# Designing a minibinder against a clostridial anti-sigma factor antagonist

The surface covered on this anti-sigma factor antagonist from Clostridia combined an exposed hydrophobic loop, neighbouring acidic side chains and the faces of nearby helices. The binder was a 76-residue protein with four helices. All structures were computed, and each mutation's effect was judged from a modelled interface rather than measured.

Target sequence: MLSLSYTSEAQTTILKVAGELDLFTVPEFKAFYEKHKPVNGPVVFDLAGLEFMDSTGVGSLLAIWKDLSQNQQPFSVCNLNEDVYEVLDVMGVPDFLGEEHFKRSPF

Starting binder: MSEEKRKELVKLFSGGDYPIYDLMLEAFLKKNNGDKEKAKEEAIKAFLKEADRYAKRTGDKELVKEFIDDFFDFIN

This is the structural model for those sequences.
């Protein structure tokens, strides 16, 4: 099950992704992002509620993050729990995009 | 699940939207000091865990076989 919310204030967009982001939910996530994606301005991906992510989920996020980086659009990924961060790390994502984009949960 | 949805999932999994497999293989290669055989083995193990989860969730052995075949076409 995937839960998505979107808040846009001034120039900053906050996308909250919760539940499971995997092969079965990625199509829903991609449709949601395309409907609400900002043209410019900083983007924050709040993953506090994300409970599970597979390689398909990582791929969908990575495509978005690469596009933001190529357009010089600031983004950050926050509230990463240990399990989710480990999935990203195994696939080399923070090394590839820059670790400064990724903020782990303090818990 | 409908045949249309099933084909959509196979295409999504088989690499239309899997740009990260190269990154994953490169990461495992680095962790294994350039040992291509071990890096491939670790990537296969990671993939098979995902495939097992899909089998349990769908109960569809033919779908999982398609995923496995498509993954091995990609990695080979």
């Amino acid at each position: 099950m995937l839960s998505l919310s979107y808040t846009s204030e001034a120039q900053t967009t906050i996308l909250k992704v919760a539940g499971e982001l995997d092969l079965f939910t990625v199509p829903e996530f991609k449709a949601f992002y395309e409907k609400h994606k900002p043209v410019n301005g900083p983007v924050v991906f709040d993953l506090a509620g994300l409970e599970f992510m597979d390689s398909t989920g990582v791929g969908s996020l990575l495509a978005i993050w690469k596009d933001l980086s190529q357009n010089q659009q600031p983004f950050s990924v926050c509230n990463l729990n240990e399990d989710v961060y480990e999935v990203l790390d195994v696939m080399g994502v923070p090394d590839f995009l820059g670790e400064e984009h990724f903020k782990r949960s303090p818990f | 699940m409908s045949e249309e949805k099933r084909k959509e999932l196979v295409k999504l999994f088989s690499g239309g939207d899997y740009p990260i497999y190269d990154l994953m293989l490169e990461a495992f290669l680095k962790k294994n000091n350039g040992d291509k055989e071990k890096a491939k083995e670790e990537a296969i193990k990671a993939f098979l865990k995902e495939a097992d989860r899909y089998a349990k969730r769908t109960g569809d052995k033919e779908l999982v076989k398609e995923f496995i075949d498509d993954f091995f076409d990609f990695i080979n």

At the start, binder helices 1 and 3 met the target's Leu23 and Phe24, helix 3 also faced target Glu20, Asp22 and Asp54, and helix 2 reached target Val90, Met91 and Phe96. Every mutation below was made in the binder, and each variant was compared with the parent sequence, meaning the best design up to that point.

## 1. A27G and A46V

With A27G and A46V, predicted binding improved, and both were carried forward. In helix 2, Ala27 had grazed target Val90, Met91 and Gly92, whereas glycine brushed only Val90. Position 46 in helix 3 made no lasting target contact with either side chain. These contacts did not explain the gain.

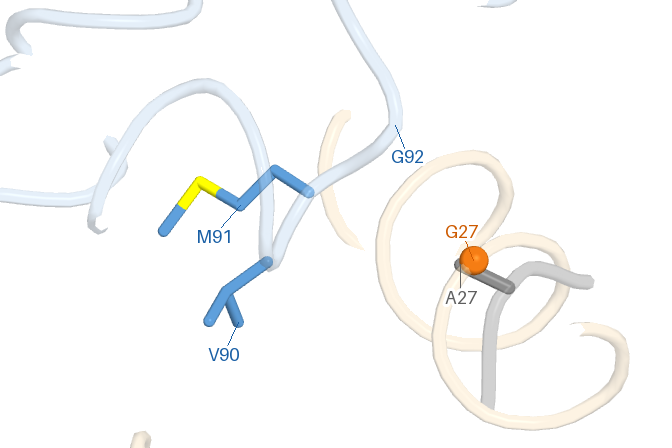
A27G beside target Val90, Met91 and Gly92, with the old side chain gray, the new one orange and target residues blue. Each close-up shows one of several predicted models, with close polar atoms joined by dashes; a bond that most other predictions lack is treated as absent in the text.

## 2. I20Y and E50Y

The variant carrying I20Y and E50Y ranked lower. Ile20 in helix 2 had rested against target Ser55, Val58 and Met91, while Glu50 in helix 3 had hydrogen-bonded to the side chain and backbone of Ser55. The variant could not be placed reliably on the target, so crowding by the two rings was only a possible explanation.

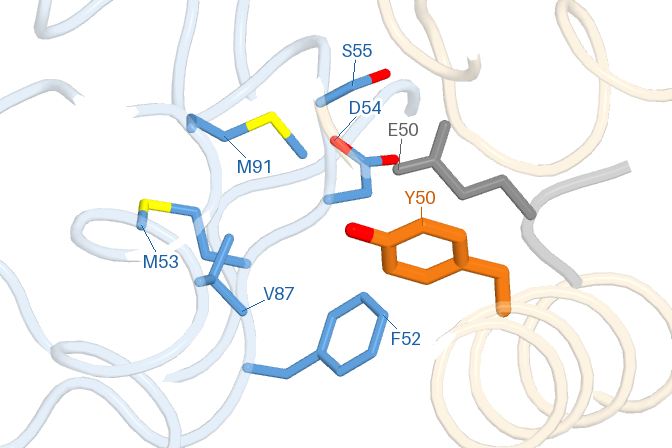
E50Y near target Asp54, Ser55 and Met91.

## 3. K30V, E42A and E50D

Together, K30V, E42A and E50D improved predicted binding and entered the parent sequence. In helix 2, Val30 gave up lysine's salt bridge to target Asp95 and packed against Asp95 and Phe96. The shorter Asp50 kept both hydrogen bonds to target Ser55, still close to the like-charged Asp54. Position 42 in helix 3 stayed out of contact. The binder also shifted, with helix 1 gaining contacts and Ile20 losing some, so no single mutation could take the credit.

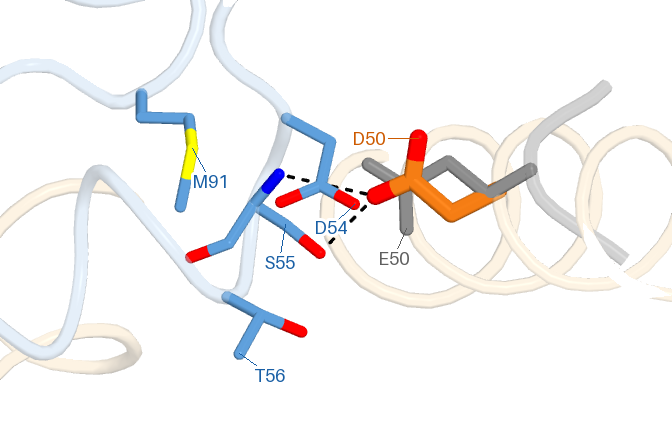
E50D beside target Asp54, Ser55 and Thr56.

## 4. Y54H and R57F

Predicted binding was reduced by Y54H and R57F, both in helix 3. Tyr54 had packed against target Leu23, Phe24 and Asp54 and hydrogen-bonded to Asp54 and Thr56. Histidine kept much of this but lost the Thr56 bond. Phe57 made no stable contact, giving up arginine's packing on target Phe24 and its salt bridges to Glu20 and Asp22. Removing a positive charge from this acidic patch was a plausible cost.

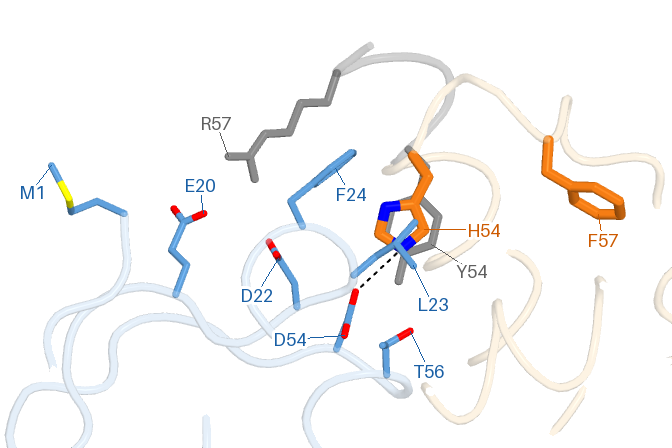
Y54H and R57F with target Glu20, Asp22, Leu23, Phe24, Asp54 and Thr56.

## 5. D70S

On its own, D70S ranked higher and was kept. Neither side chain at this helix 4 position held a contact with the target, although binder Phe13 now packed against target Leu23. The benefit was presumably indirect, perhaps from a small adjustment of the fold or one less negative charge near an acidic target surface.

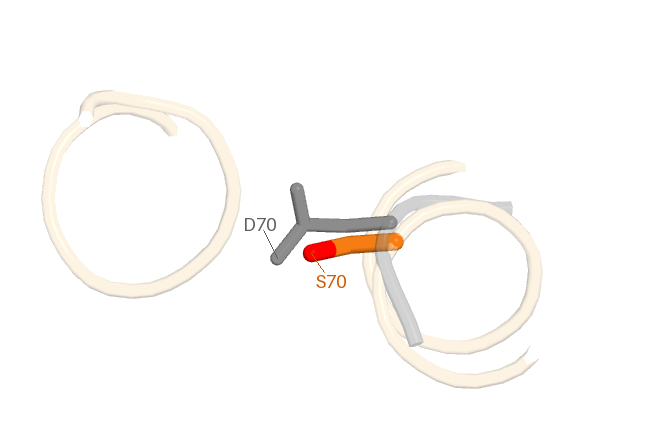
D70S, with no target residue close enough to be drawn.

## 6. Y21Q, N32A and Y54A

Combining Y21Q, N32A and Y54A reduced predicted binding. Positions 21 and 32 in helix 2 were off the interface before and after. Ala54 still touched target Phe24, but tyrosine's other packing and both its hydrogen bonds were gone, making this the likeliest source of the loss.

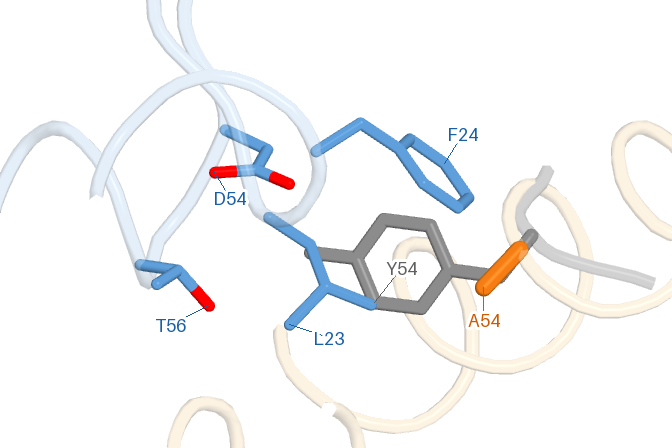
Y54A with target Leu23, Phe24, Asp54 and Thr56.

## 7. K5Y and L63M

The K5Y and L63M variant ranked below the parent sequence. In helix 1, Tyr5 retained lysine's hydrogen bond to the backbone of target Phe24 and added packing against Phe24 and Pro27. In helix 4, Met63 lay against target Leu23, where leucine had only skimmed Phe24. The extra hydrophobic contact left the decline unexplained.

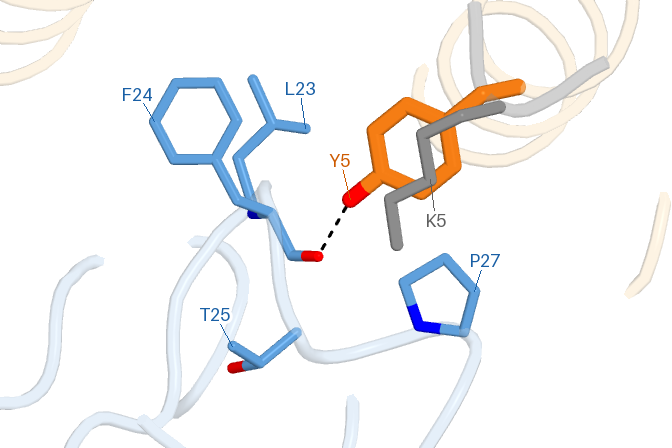
K5Y beside target Leu23, Phe24 and Pro27.

## 8. E8I, E26I and F67I

E8I, E26I and F67I sharply reduced predicted binding. Ile8 in helix 1 and Ile26 in helix 2 kept the glutamates' contacts with target Pro27 and Phe96, respectively. Ile67 in helix 4 packed against target Leu23, whereas phenylalanine had lightly touched Ser55 and Thr56. Elsewhere, the backbone hydrogen bond from binder Phe28 to target Met91 disappeared, as did binder Lys31's packing on target Asp89. The substitutions may have unsettled helix 2.

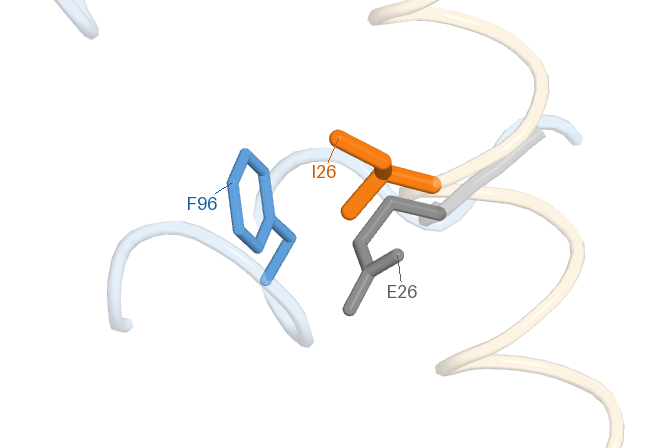
E26I next to target Phe96.

## 9. E8R, D17N and M24W

The variant with E8R, D17N and M24W ranked far lower. Arg8 scarcely reached target Pro27, and neutral Asn17 in the binder's loop lost aspartate's salt bridge to target Lys30. In helix 2, Trp24 kept methionine's contacts with target Ser55 and Met91 and added a hydrogen bond to the Ser55 backbone, but no longer lay against Gly59. The lost charge pair and the bulky ring were both possible causes.

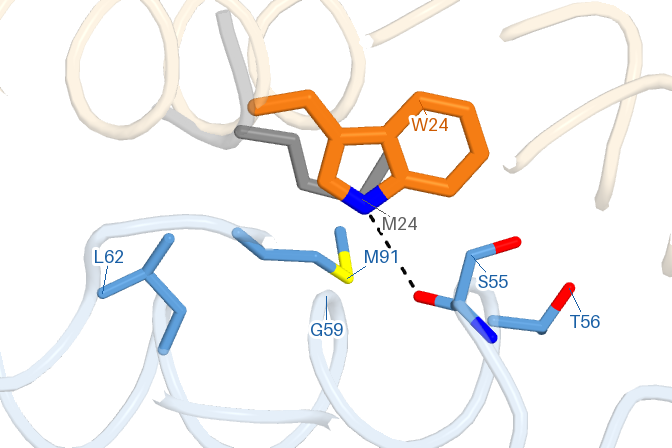
M24W among target Ser55, Gly59 and Met91.

## 10. Y54L and L63Y

Predicted binding fell steeply with Y54L and L63Y. Leu54 preserved packing against target Leu23 and Phe24, but its hydrocarbon side chain could not hydrogen-bond to Asp54 or Thr56. Tyr63 gained contact with target Leu23. The result suggested that hydrophobic packing was not enough at position 54, though the larger residue at 63 may have contributed.

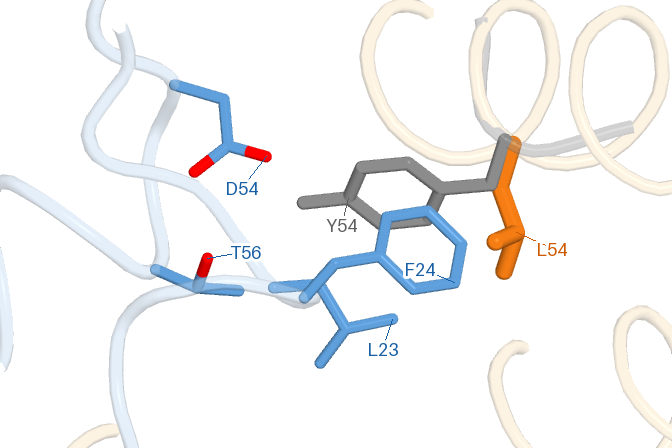
Y54L with target Leu23, Phe24, Asp54 and Thr56.

## 11. L12Y, G27L and Y54H

L12Y, G27L and Y54H together ranked far below the parent sequence. In helix 1, Tyr12 traded leucine's contacts with target Val26 and Pro27 for Leu23. Leu27 pressed against target Leu62 and Phe96, where glycine had made only glancing contacts. His54 still hydrogen-bonded to target Asp54 but moved from Leu23 toward Asp22 and Phe52. The added bulk at 12 and 27 may have pushed the binder out of position.

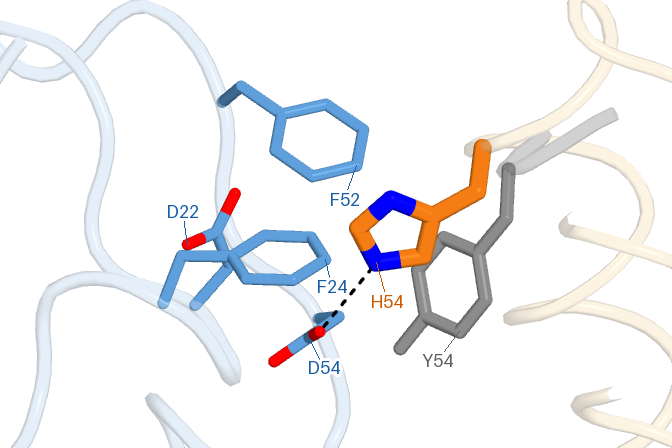
Y54H near target Asp22, Phe24, Phe52 and Asp54, with the old binder laid onto the new pose.

## 12. K5H, I20L and L63A

A large reduction in predicted binding followed K5H, I20L and L63A. His5 hydrogen-bonded to the backbone of target Leu23 instead of Phe24, and packed against Phe24 and Pro27. Leu20 touched target Gly59 as isoleucine had, while Ala63 lost contact with the target. Binder Phe13 also left target Leu23. These modest changes did not readily account for so large a drop.

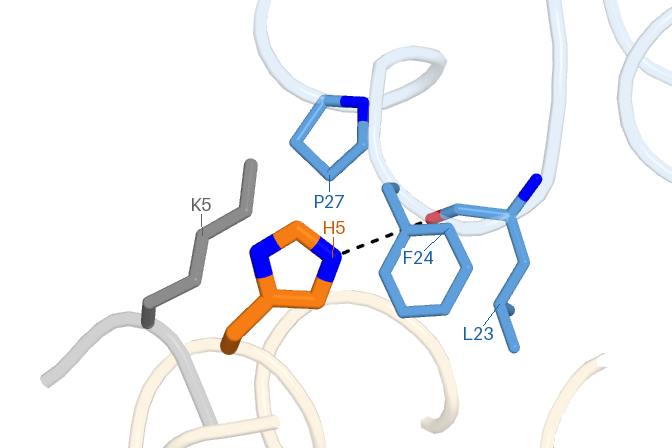
K5H beside target Leu23, Phe24 and Pro27.

## 13. F13M and Y54K

With F13M and Y54K, predicted binding was greatly reduced. In helix 1, Met13 abandoned phenylalanine's contact with target Leu23 and only brushed Ser55 and Thr56. Lys54 formed a salt bridge to target Asp54 and a hydrogen bond to Ser55, but no longer covered Leu23 or Phe24. The new charge pair apparently could not compensate for taking two aromatic rings off the hydrophobic loop.

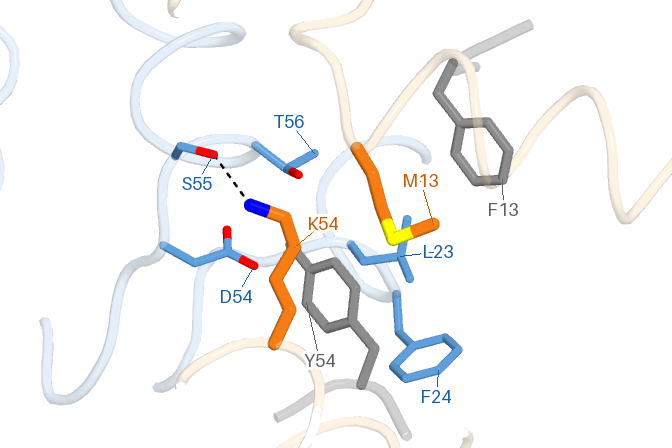
Y54K and F13M with target Leu23, Phe24, Asp54, Ser55 and Thr56.

## 14. L9Y and E26A

L9Y and E26A left predicted binding essentially unchanged, and the parent sequence stayed. Tyr9 in helix 1 covered the same target residues as leucine, namely Leu23, Phe24 and Pro27, and Ala26 still met target Phe96. Both positions seemed tolerant of a change in size when their packing was preserved.

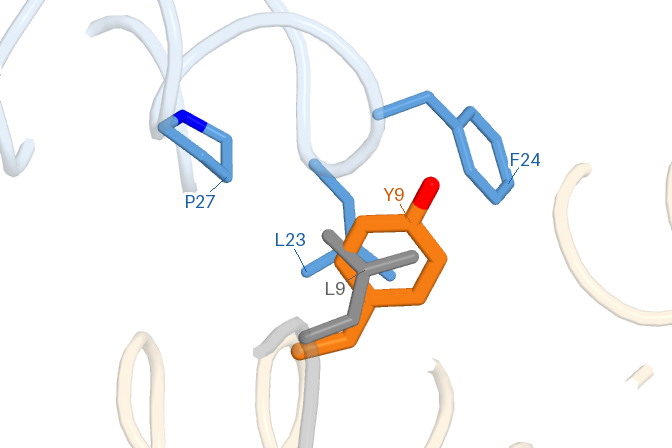
L9Y against target Leu23, Phe24 and Pro27.

## 15. G27A and I44T

The pair G27A and I44T ranked higher and was carried forward. The restored alanine packed against target Gly92 and Phe96, which glycine had barely reached, while position 44 in helix 3 remained out of contact. A methyl group plausibly filled a small gap in the shifted pose, and alanine also favors helices more than glycine does.

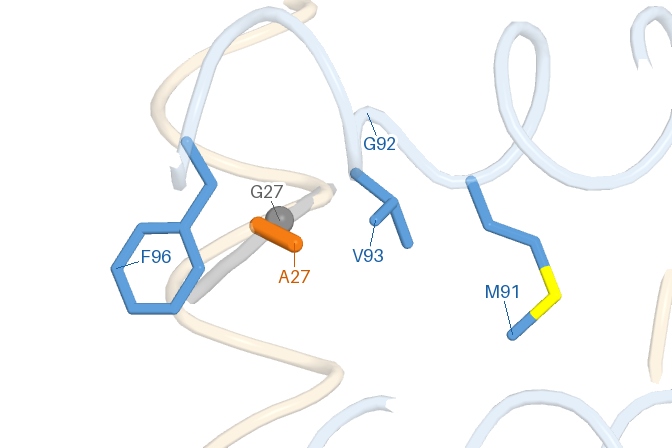
G27A beside target Met91, Gly92 and Phe96.

## 16. S14N and A27G

Introducing S14N and A27G reduced predicted binding. Position 14 in helix 1 had no persistent target contact either way. Gly27 again only grazed target Met91, Gly92 and Phe96, and binder Leu23 lost its contact with Phe96. This supported alanine in the current pose, although glycine had been part of an improvement in variant 1 and neither residue was tested alone.

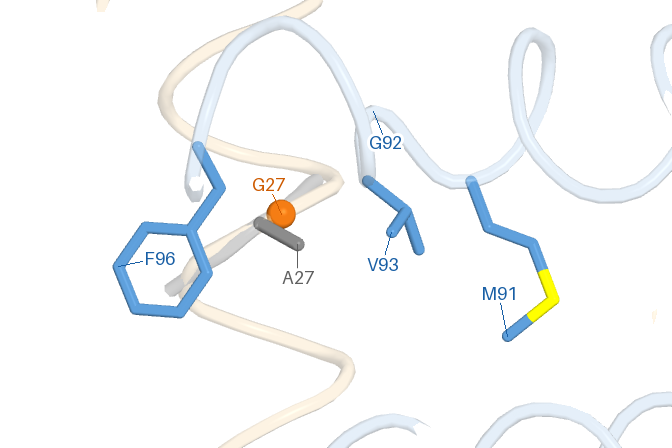
A27G beside target Met91, Gly92 and Phe96.

## 17. V64A

Predicted binding was about the same with V64A, which was not kept. This helix 4 position lay off the interface with either residue. Binder Glu8 and Leu9 gained contacts with target Pro27, evidently to little effect.

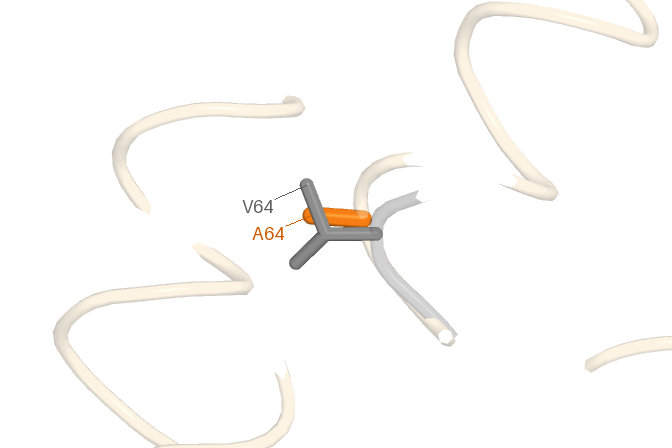
V64A, with no target residue near enough to be shown.

## 18. D52A and Y54A

The D52A and Y54A variant ranked much lower. Position 52 in helix 3 did not engage the target before or after. Ala54 kept only the contact with target Phe24, losing Leu23 and the hydrogen bond to Asp54. The backbone bond between binder Phe28 and target Met91 also vanished, suggesting that the disturbance spread across the interface.

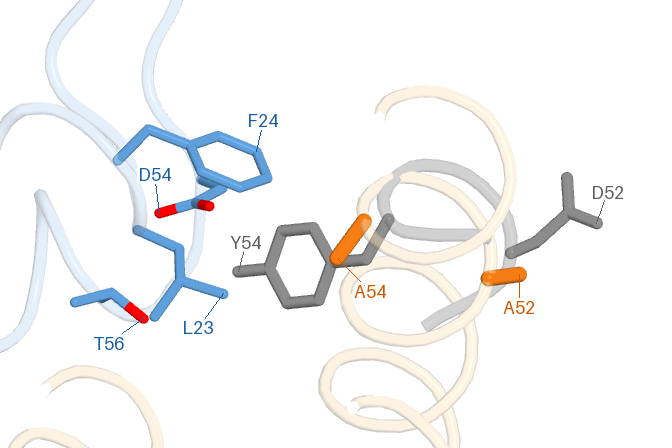
Y54A and D52A, shown with target Leu23, Phe24, Asp54 and Thr56.

## The resulting design

The best design came from variant 15. It ranked far above the start, had a confidently predicted interface, and differed by K30V, E42A, I44T, A46V, E50D and D70S.

Final binder: MSEEKRKELVKLFSGGDYPIYDLMLEAFLVKNNGDKEKAKEAATKVFLKDADRYAKRTGDKELVKEFIDSFFDFIN

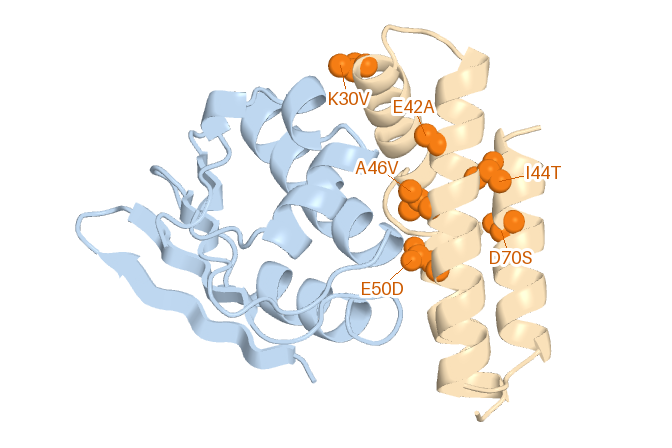
The final complex, with the target pale blue, the binder pale orange and side chains that differ from the start as orange spheres.

## What the predictions favored

The predictions favored hydrophobic cover for target Leu23 and Phe24, supplied mainly by binder Leu9, Leu12, Phe13 and Tyr54. Tyrosine suited position 54, apparently because it combined a large ring with a hydrogen bond to target Asp54. Every variant replacing it ranked lower, although all carried other mutations. Nearby, the preferred designs used Arg53 and Arg57 to pair with target Glu20 and Asp22, and a carboxylate at binder position 50 to accept hydrogen bonds from target Ser55.

Along helix 2, the models favored compact nonpolar residues, Ala27 and Val30, against target Phe96. The backbone of binder Phe28 bonded to target Met91, and binder Lys31 paired with target Asp89 and Asp95.

The changes to avoid, on these predictions, were stripping aromatic rings from the hydrophobic loop, removing charges that complemented the target, and placing much bulkier side chains at binder positions 20, 24, 27 or 50. Each of these was seen only in combination with other mutations.